# Remodelling a minibinder for a purine NTP pyrophosphatase

The target was a non-canonical purine NTP pyrophosphatase from the Microgenomates group, or possibly one domain of it. The site centred on a loop carrying target residues L73, F75 and F79, beside helical segments bearing Y82 and I95. A 70-residue minibinder lay against it with its second and third helices.

Target sequence: MKVGVITRNKGKIKVVDFVFPKYGIEYEFIGKEFPEIQAVTSKEIAEFTVIQASNELKIPIVREDASLYFNALGFPGPFTSYLEKTVPPEKLLEILKPFKDRSGYFECAISFGEPGKEPVTFVERYDIEVSESLKGDQVFIQPWDKFLKFKGETRTFAEYPYEERIPVWARYYEKIAKYIASLK

Starting binder: MSREEIRRLAERLYEEIKAEGADDIDKILGTYLAVVLYVQRNGIELDPETYREIFRFIQEMVREERRRRQ

Predicted starting complex, target first:
Amino acid sequence: MKVGVITRNKGKIKVVDFVFPKYGIEYEFIGKEFPEIQAVTSKEIAEFTVIQASNELKIPIVREDASLYFNALGFPGPFTSYLEKTVPPEKLLEILKPFKDRSGYFECAISFGEPGKEPVTFVERYDIEVSESLKGDQVFIQPWDKFLKFKGETRTFAEYPYEERIPVWARYYEKIAKYIASLK
Amino acid sequence: MSREEIRRLAERLYEEIKAEGADDIDKILGTYLAVVLYVQRNGIELDPETYREIFRFIQEMVREERRRRQ
């Protein structure tokens, strides 16, 4: 069974490449864009995509979606990628600065769909904190990596190599991989 | 500031952003950030649940508008 993984995100590709071979999963990356619904949660987005893509392509599909929530504001949620691309990180940090509560969390959903079947989805939560300033110069980073850090860490995501974060993100990728492997 | 007053503020800012021709996602995010900035500038304190309610309210305004366009 060969699985299509819908993503063009280099970071997600690295996590799949770290996890899926360990479970003997044959896979290919699919860069085709599928329409995203305006949804409340990453679970809904991931599930909608695997249902649509698996039925269209007639193969099993994996899709991941991640949402960030700043606890003080309860946003941006499913609009995380759009906001990160459209608002400069220094401006967003200015908006967040007056709030005492600088905590937040990622809610990450990964879904597996097969033609004509209900999807299987795992969800993971990672607590984060917003730093007081933009820091870090790592090459492989997203704009918000300069002010995001895991709860209790002193370094931003941009202050150390992405490779150190791969095992952290891998937790829910391993759950879906174990499920897929069990179908063999 | 009461939840009703904040909802009316969100509606006013939403109509301004809509009049500028923003797409659905820009209407959601632009309106919400405009509310946050207004509240901050005027020294208004809101609890986190009220912020979440405003964000959901704005999303529902866009969904309702989209349904009417059908």
């Amino acid at each position: 069974m060969k699985v299509g993984v819908i993503t063009r995100n280099k970071g997600k590709i690295k996590v799949v490449d770290f996890v899926f071979p360990k479970y003997g999963i044959e896979y290919e990356f699919i860069g085709k864009e599928f329409p995203e619904i305006q949804a409340v949660t990453s679970k809904e987005i991931a599930e909608f995509t695997v249902i649509q893509a698996s039925n269209e392509l007639k193969i099993p599909i994996v899709r991941e979606d991640a949402s960030l929530y700043f606890n003080a504001l309860g946003f941006p949620g499913p609009f995380t990628s759009y906001l990160e691309k459209t608002v400069p990180p220094e401006k967003l940090l200015e908006i967040l600065k007056p709030f005492k509560d600088r905590s937040g969390y990622f809610e990450c959903a990964i879904s597996f769909g097969e033609p004509g079947k209900e999807p299987v989805t795992f969800v993971e939560r990672y607590d984060i904190e917003v730093s007081e300033s933009l820091k870090g110069d790592q090459v492989f980073i997203q704009p918000w990596d300069k002010f995001l850090k895991f709860k209790g860490e002193t370094r931003t995501f941009a202050e150390y190599p992405y490779e150190e974060r791969i095992p952290v993100w891998a937790r829910y990728y391993e759950k879906i991989a174990k499920y897929i492997a069990s179908l063999k | 500031m009461s939840r009703e007053e904040i909802r009316r503020l969100a509606e006013r800012l939403y109509e301004e952003i809509k009049a500028e021709g923003a797409d659905d996602i820009d209407k959601i995010l632009g309106t919400y950030l405009a509310v946050v900035l207004y509240v901050q500038r005027n020294g208004i304190e809101l609890d986190p649940e009220t912020y979440r309610e405003i964000f959901r309210f704005i999303q529902e305004m866009v969904r309702e508008e989209r349904r009417r366009r059908q």

All structures and binding outcomes here were computed, not measured. Each round made substitutions in the template, the best binder so far, and was judged against it.

## The ends of the helix 2 contact face

Round 1 changed L to E at position 37, which was predicted to be beneficial. L37 had only grazed the target's I95, whereas E37 formed a salt bridge with target K91. A marginal hydrophobic contact had given way to a charge pair, the likely source of the gain. This design became the template.

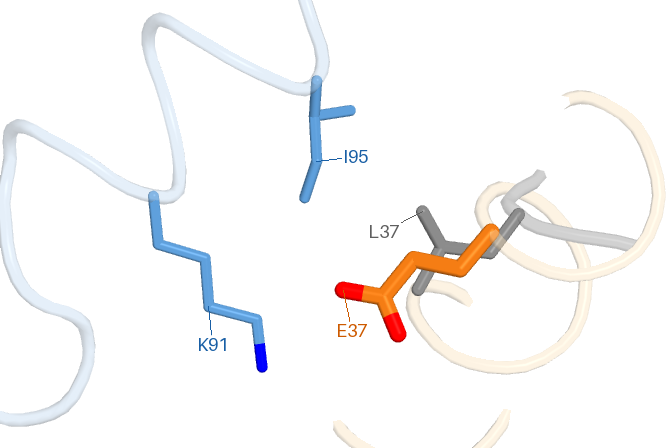
L to E at position 37 beside target K91 and I95, with the old side chain gray, the new one orange and target residues blue. Only one of the repeated predictions is pictured each time, with dashes for its possible hydrogen bonds; the description keeps to bonds found in a majority of the models.

In round 2, D to E at position 26 and Q to T at position 40 were together predicted to be beneficial. Position 26 lost its hydrogen bond to target Y82, and position 40 lost one to the target's I95 backbone. In exchange, T40 packed against target P98 and F99, while binder L33 reached I95 and binder V36 reached F99. The added packing apparently outweighed the lost bonds, and both substitutions entered the template.

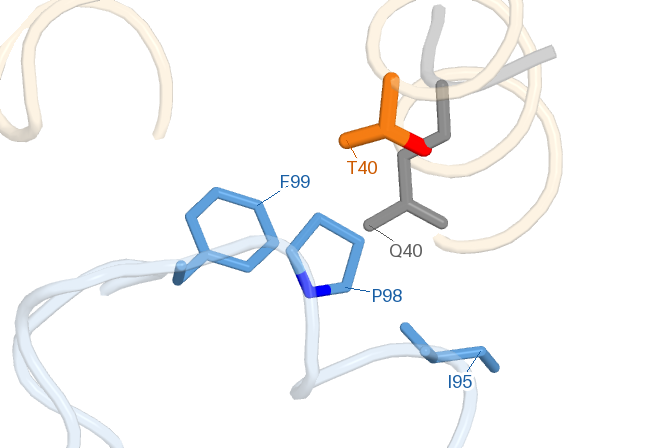
Q to T at position 40, with target I95, P98 and F99.

## Helix 2 and the aromatic patch

Round 3 combined E to Y at position 26 with I to H at position 28 and was predicted to be strongly deleterious. No reliable binding pose emerged. E26 had only brushed target Y82, but I28 had packed against target F79, a surface that a polar histidine may suit poorly.

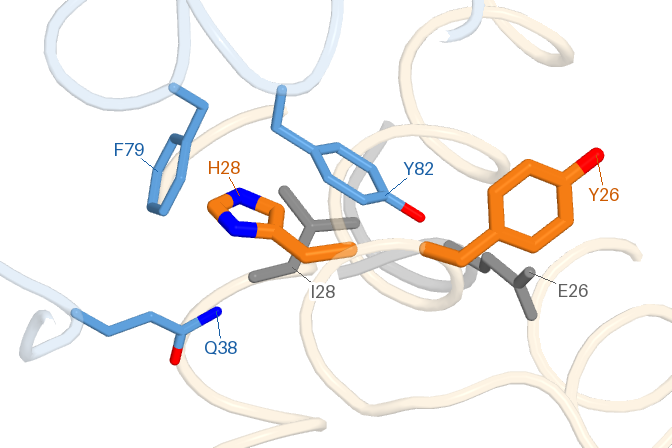
I to H at position 28 and E to Y at position 26, with target Q38, F79 and Y82.

For round 4, I to F at position 25 with R to N at position 52, the prediction was strongly deleterious, and the binder could not be placed with confidence. I25 had rested against target F79 and Y82, while R52 had lain against target G74 and hydrogen-bonded to the N71 backbone. Either a bulky ring or a shortened reach could have been responsible.

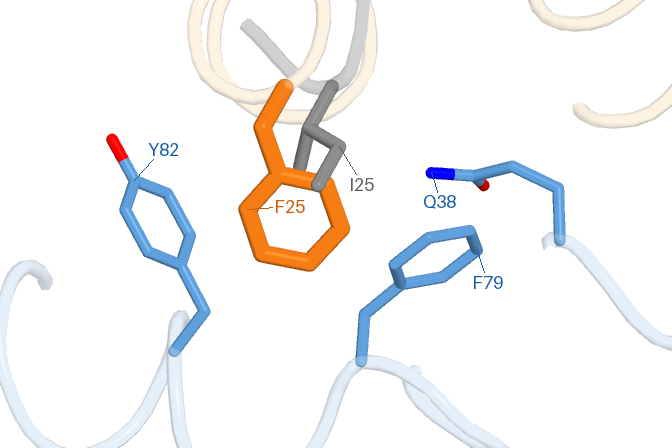
I to F at position 25, with target Q38, F79 and Y82.

Round 5 made V to F at position 36 and R to K at position 41, a pair predicted to be strongly deleterious. The binding geometry became uncertain. R41 had made no lasting target contact, so crowding at position 36, where valine had fitted against target L73 and F99, was the likelier explanation.

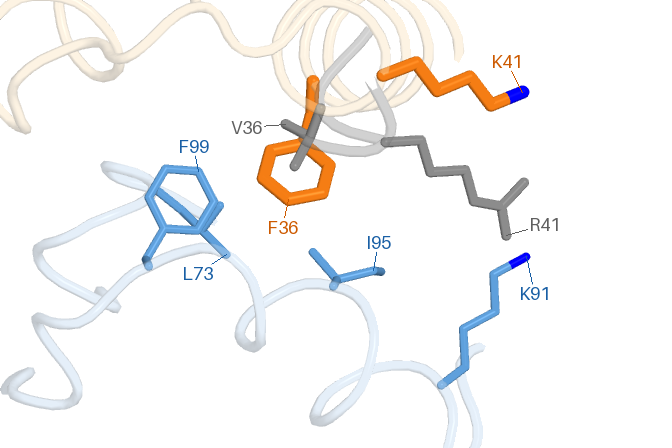
V to F at position 36 and R to K at position 41, with target L73, K91, I95 and F99.

In round 6, I to K at position 25 and T to S at position 40 were predicted to be strongly deleterious. K25 still lay against target F79 and Y82, but brought a charge to that aromatic surface. S40, lacking threonine's methyl group, lost target F99 and only skimmed P98. Both changes plausibly weakened hydrophobic packing.

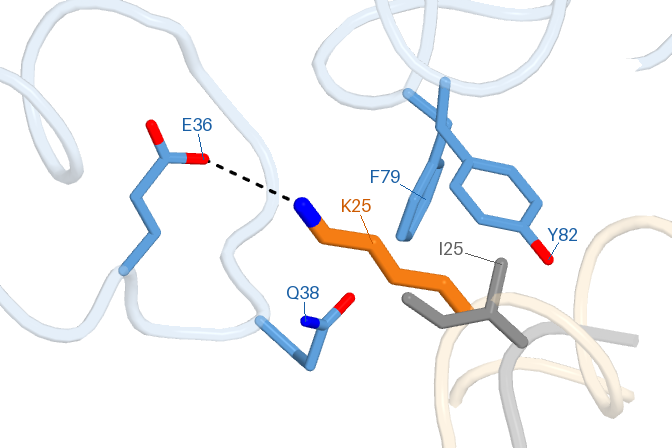
I to K at position 25, with target E36, Q38, F79 and Y82.

Round 7 paired Y to A at position 32 with T to E at position 40. The predicted effect was strongly deleterious, with no dependable pose. Alanine could replace neither the hydrogen bond from Y32 to the target's L73 backbone nor its packing against F75, and glutamate put a charge where T40 had met nonpolar P98 and F99.

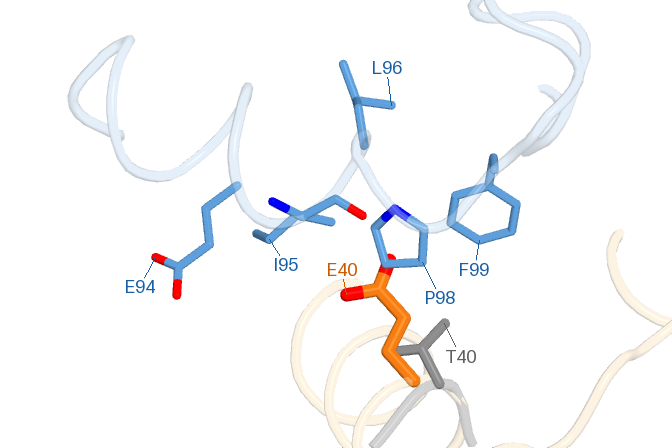
T to E at position 40, laid onto the template's pose, with target E94, I95, L96, P98 and F99.

## Helix 3 and the neighbouring face of helix 2

Round 8, R to F at position 41 and F to W at position 55, was predicted to be neutral. Neither residue at position 41 engaged the target steadily. W55 kept the contacts with target F75 and F79, and added P76 and a hydrogen bond to the G74 backbone. The larger ring seemed to fit, but the extra contacts brought no net gain, and the template stayed unchanged.

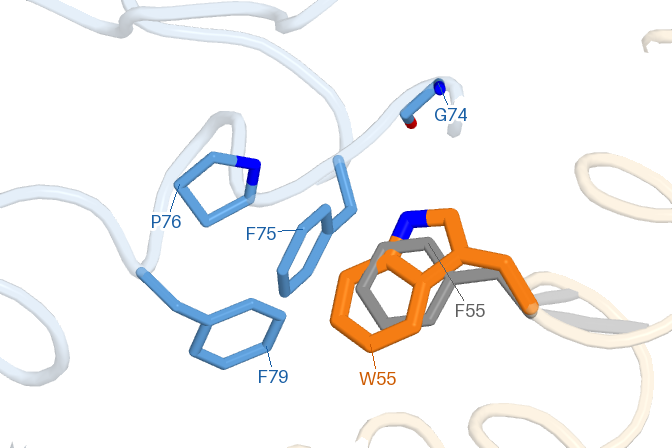
F to W at position 55, with target G74, F75, P76 and F79.

In round 9, P to R at position 48 was predicted to be neutral. Like the proline, the arginine made only glancing contact with target N71 and A72, and it was not kept.

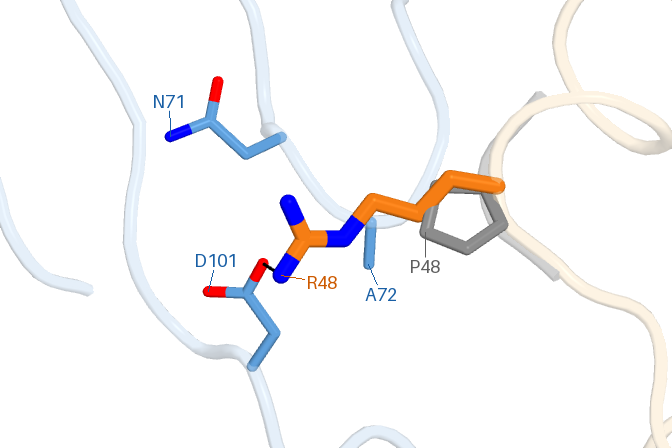
P to R at position 48, with target N71, A72 and D101.

Round 10 changed E to Q at position 37 and R to L at position 63, with a predicted effect that was strongly deleterious. Q37 still packed against target I95, but the uncharged amide could not form the salt bridge with K91. Binder R52 also lost its hydrogen bond to the target's N71 backbone. Position 63 had no stable contact in either form, pointing to the lost charge pair as the probable cause.

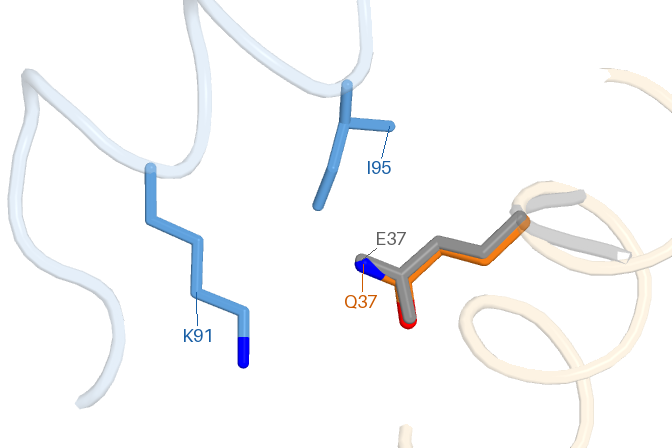
E to Q at position 37, with target K91 and I95.

## Around target F79 and Y82

In round 11, I to V at position 28 with R to L at position 41 was predicted to be deleterious. V28 still met target F79, and position 41 remained without a steady partner. The contacts did not explain the decline.

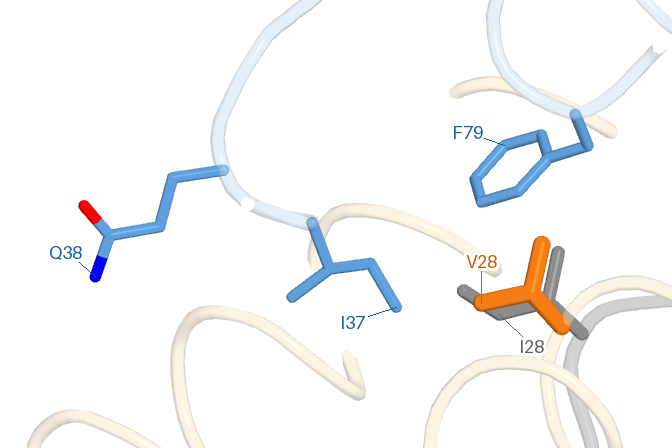
I to V at position 28, with target I37, Q38 and F79.

Round 12 made one substitution, I to T at position 25, and it was predicted to be deleterious. T25 kept both target partners, F79 and Y82, but is smaller and more polar. Together with the phenylalanine and lysine variants, this suggested a preference for a medium-sized aliphatic side chain.

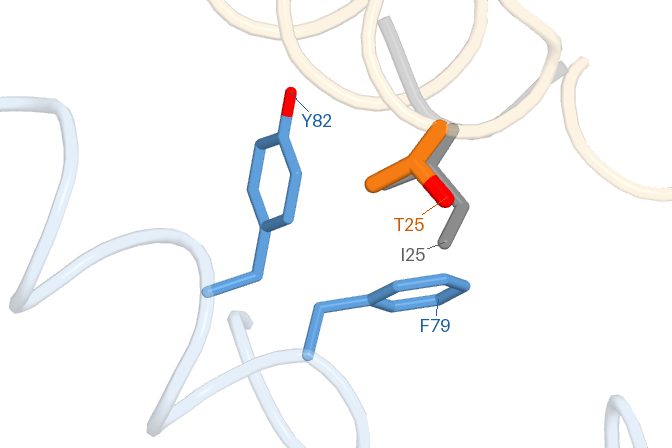
I to T at position 25, with target F79 and Y82.

For round 13, L to V at position 29 and P to R at position 48 were predicted to be beneficial. V29 gave up target L83 but kept F75, F79 and Y82, and R48 now formed a salt bridge with target D101. Since R48 alone had been neutral, the smaller valine may have let the binder settle so that the arginine could reach. Both joined the template.

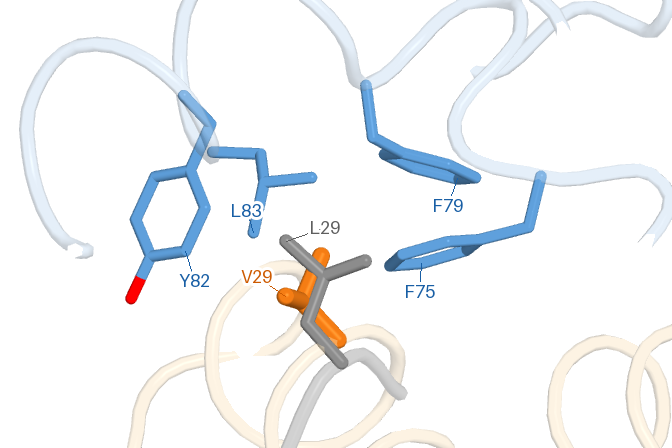
L to V at position 29, with target F75, F79, Y82 and L83.

## Around target L73 and F75

Round 14 introduced T to W at position 40 and Y to D at position 51, predicted to be strongly deleterious. The complex no longer had a well-defined arrangement. Tryptophan may have been too large beside target P98 and F99, while aspartate replaced a ring that had covered target L73 and F99 with a short, charged group.

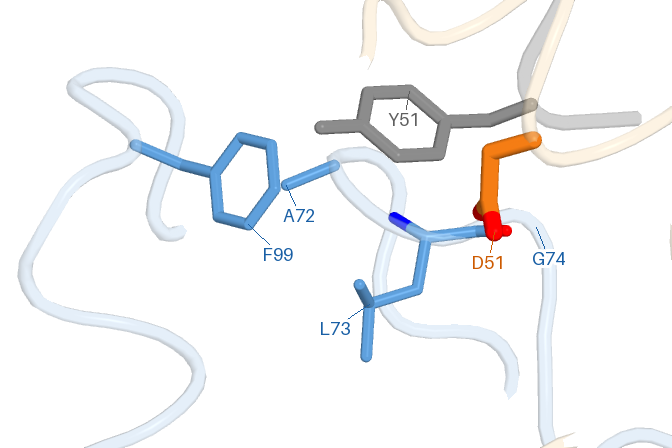
Y to D at position 51, with target A72, L73, G74 and F99.

In round 15, Y to W at position 32 was by itself predicted to be strongly deleterious. W32 packed against target L73 and F75 but lost the hydrogen bond to the L73 backbone. Binder V29 and L33 both lost F75, and L33 also lost I95. New contacts between binder R48 and target N71 did not compensate. The larger ring probably pushed its neighbours off the target.

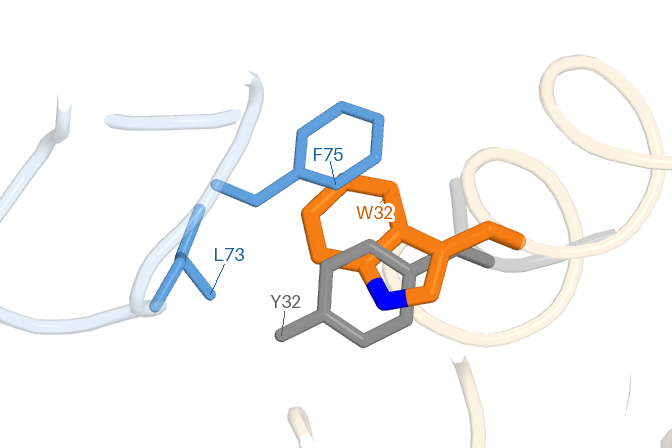
Y to W at position 32, with target L73 and F75.

Round 16, E to K at position 37 with F to L at position 55, was predicted to be strongly deleterious. K37 retained target I95 but lost the salt bridge, placing a like charge near K91. L55 kept target F75 but no longer reached F79. Either loss could have contributed.

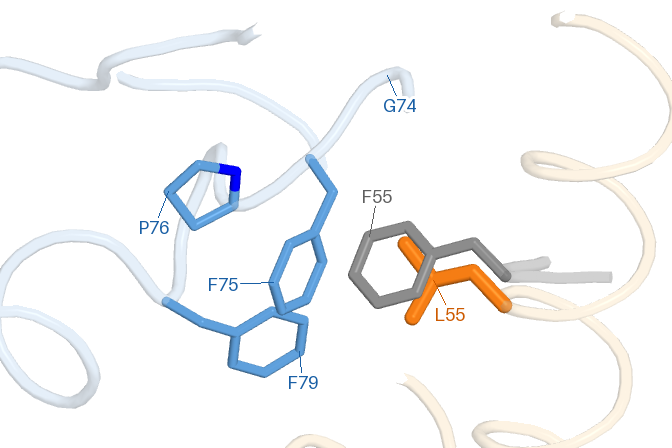
F to L at position 55, with target G74, F75, P76 and F79.

In round 17, the prediction for L to P at position 33 was strongly deleterious, and no trustworthy pose remained. L33 had bridged target F75 and I95. Proline lacks a backbone amide hydrogen and probably distorted helix 2 as well as removing that packing.

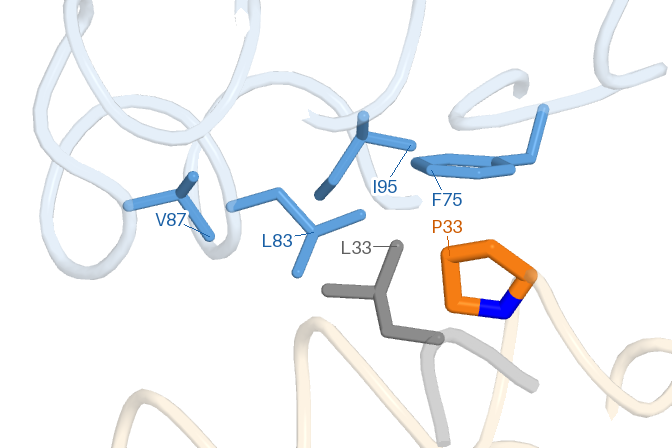
L to P at position 33, with target F75, L83, V87 and I95.

## What the target wants from a binder

The best design came from round 13 and differed from the start by E26, V29, E37, T40 and R48. Its interface was modelled with confidence, and it was predicted to bind far better than the starting design.

Final binder: MSREEIRRLAERLYEEIKAEGADDIEKIVGTYLAVVEYVTRNGIELDRETYREIFRFIQEMVREERRRRQ

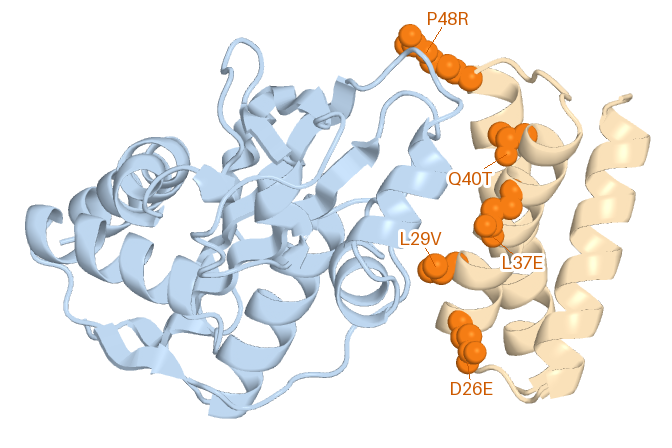
The whole final complex, with the target pale blue, the binder pale orange and side chains that differ from the start as orange spheres.

The predictions favored a closely fitted hydrophobic face. Binder I25, I28, V29 and L33 supplied aliphatic packing across target F75, F79, Y82 and I95, while compact V36 and T40 met L73, P98 and F99. Tyrosine at binder position 32 combined packing with a hydrogen bond to the target backbone. On helix 3, the favored arrangement had aromatic rings at positions 51 and 55, where tryptophan also appeared tolerable at 55, and R52 against the target loop. At the rim, the predictions favored an acid at binder position 37 for target K91 and, alongside V29, arginine at 48 for target D101.

They disfavored a polar residue at position 25, tryptophan at 32 and proline at 33. With less certainty, because those substitutions came in pairs, they also disfavored bulky rings at 25, 36 or 40, charges on the hydrophobic face, and removal of the negative charge at 37.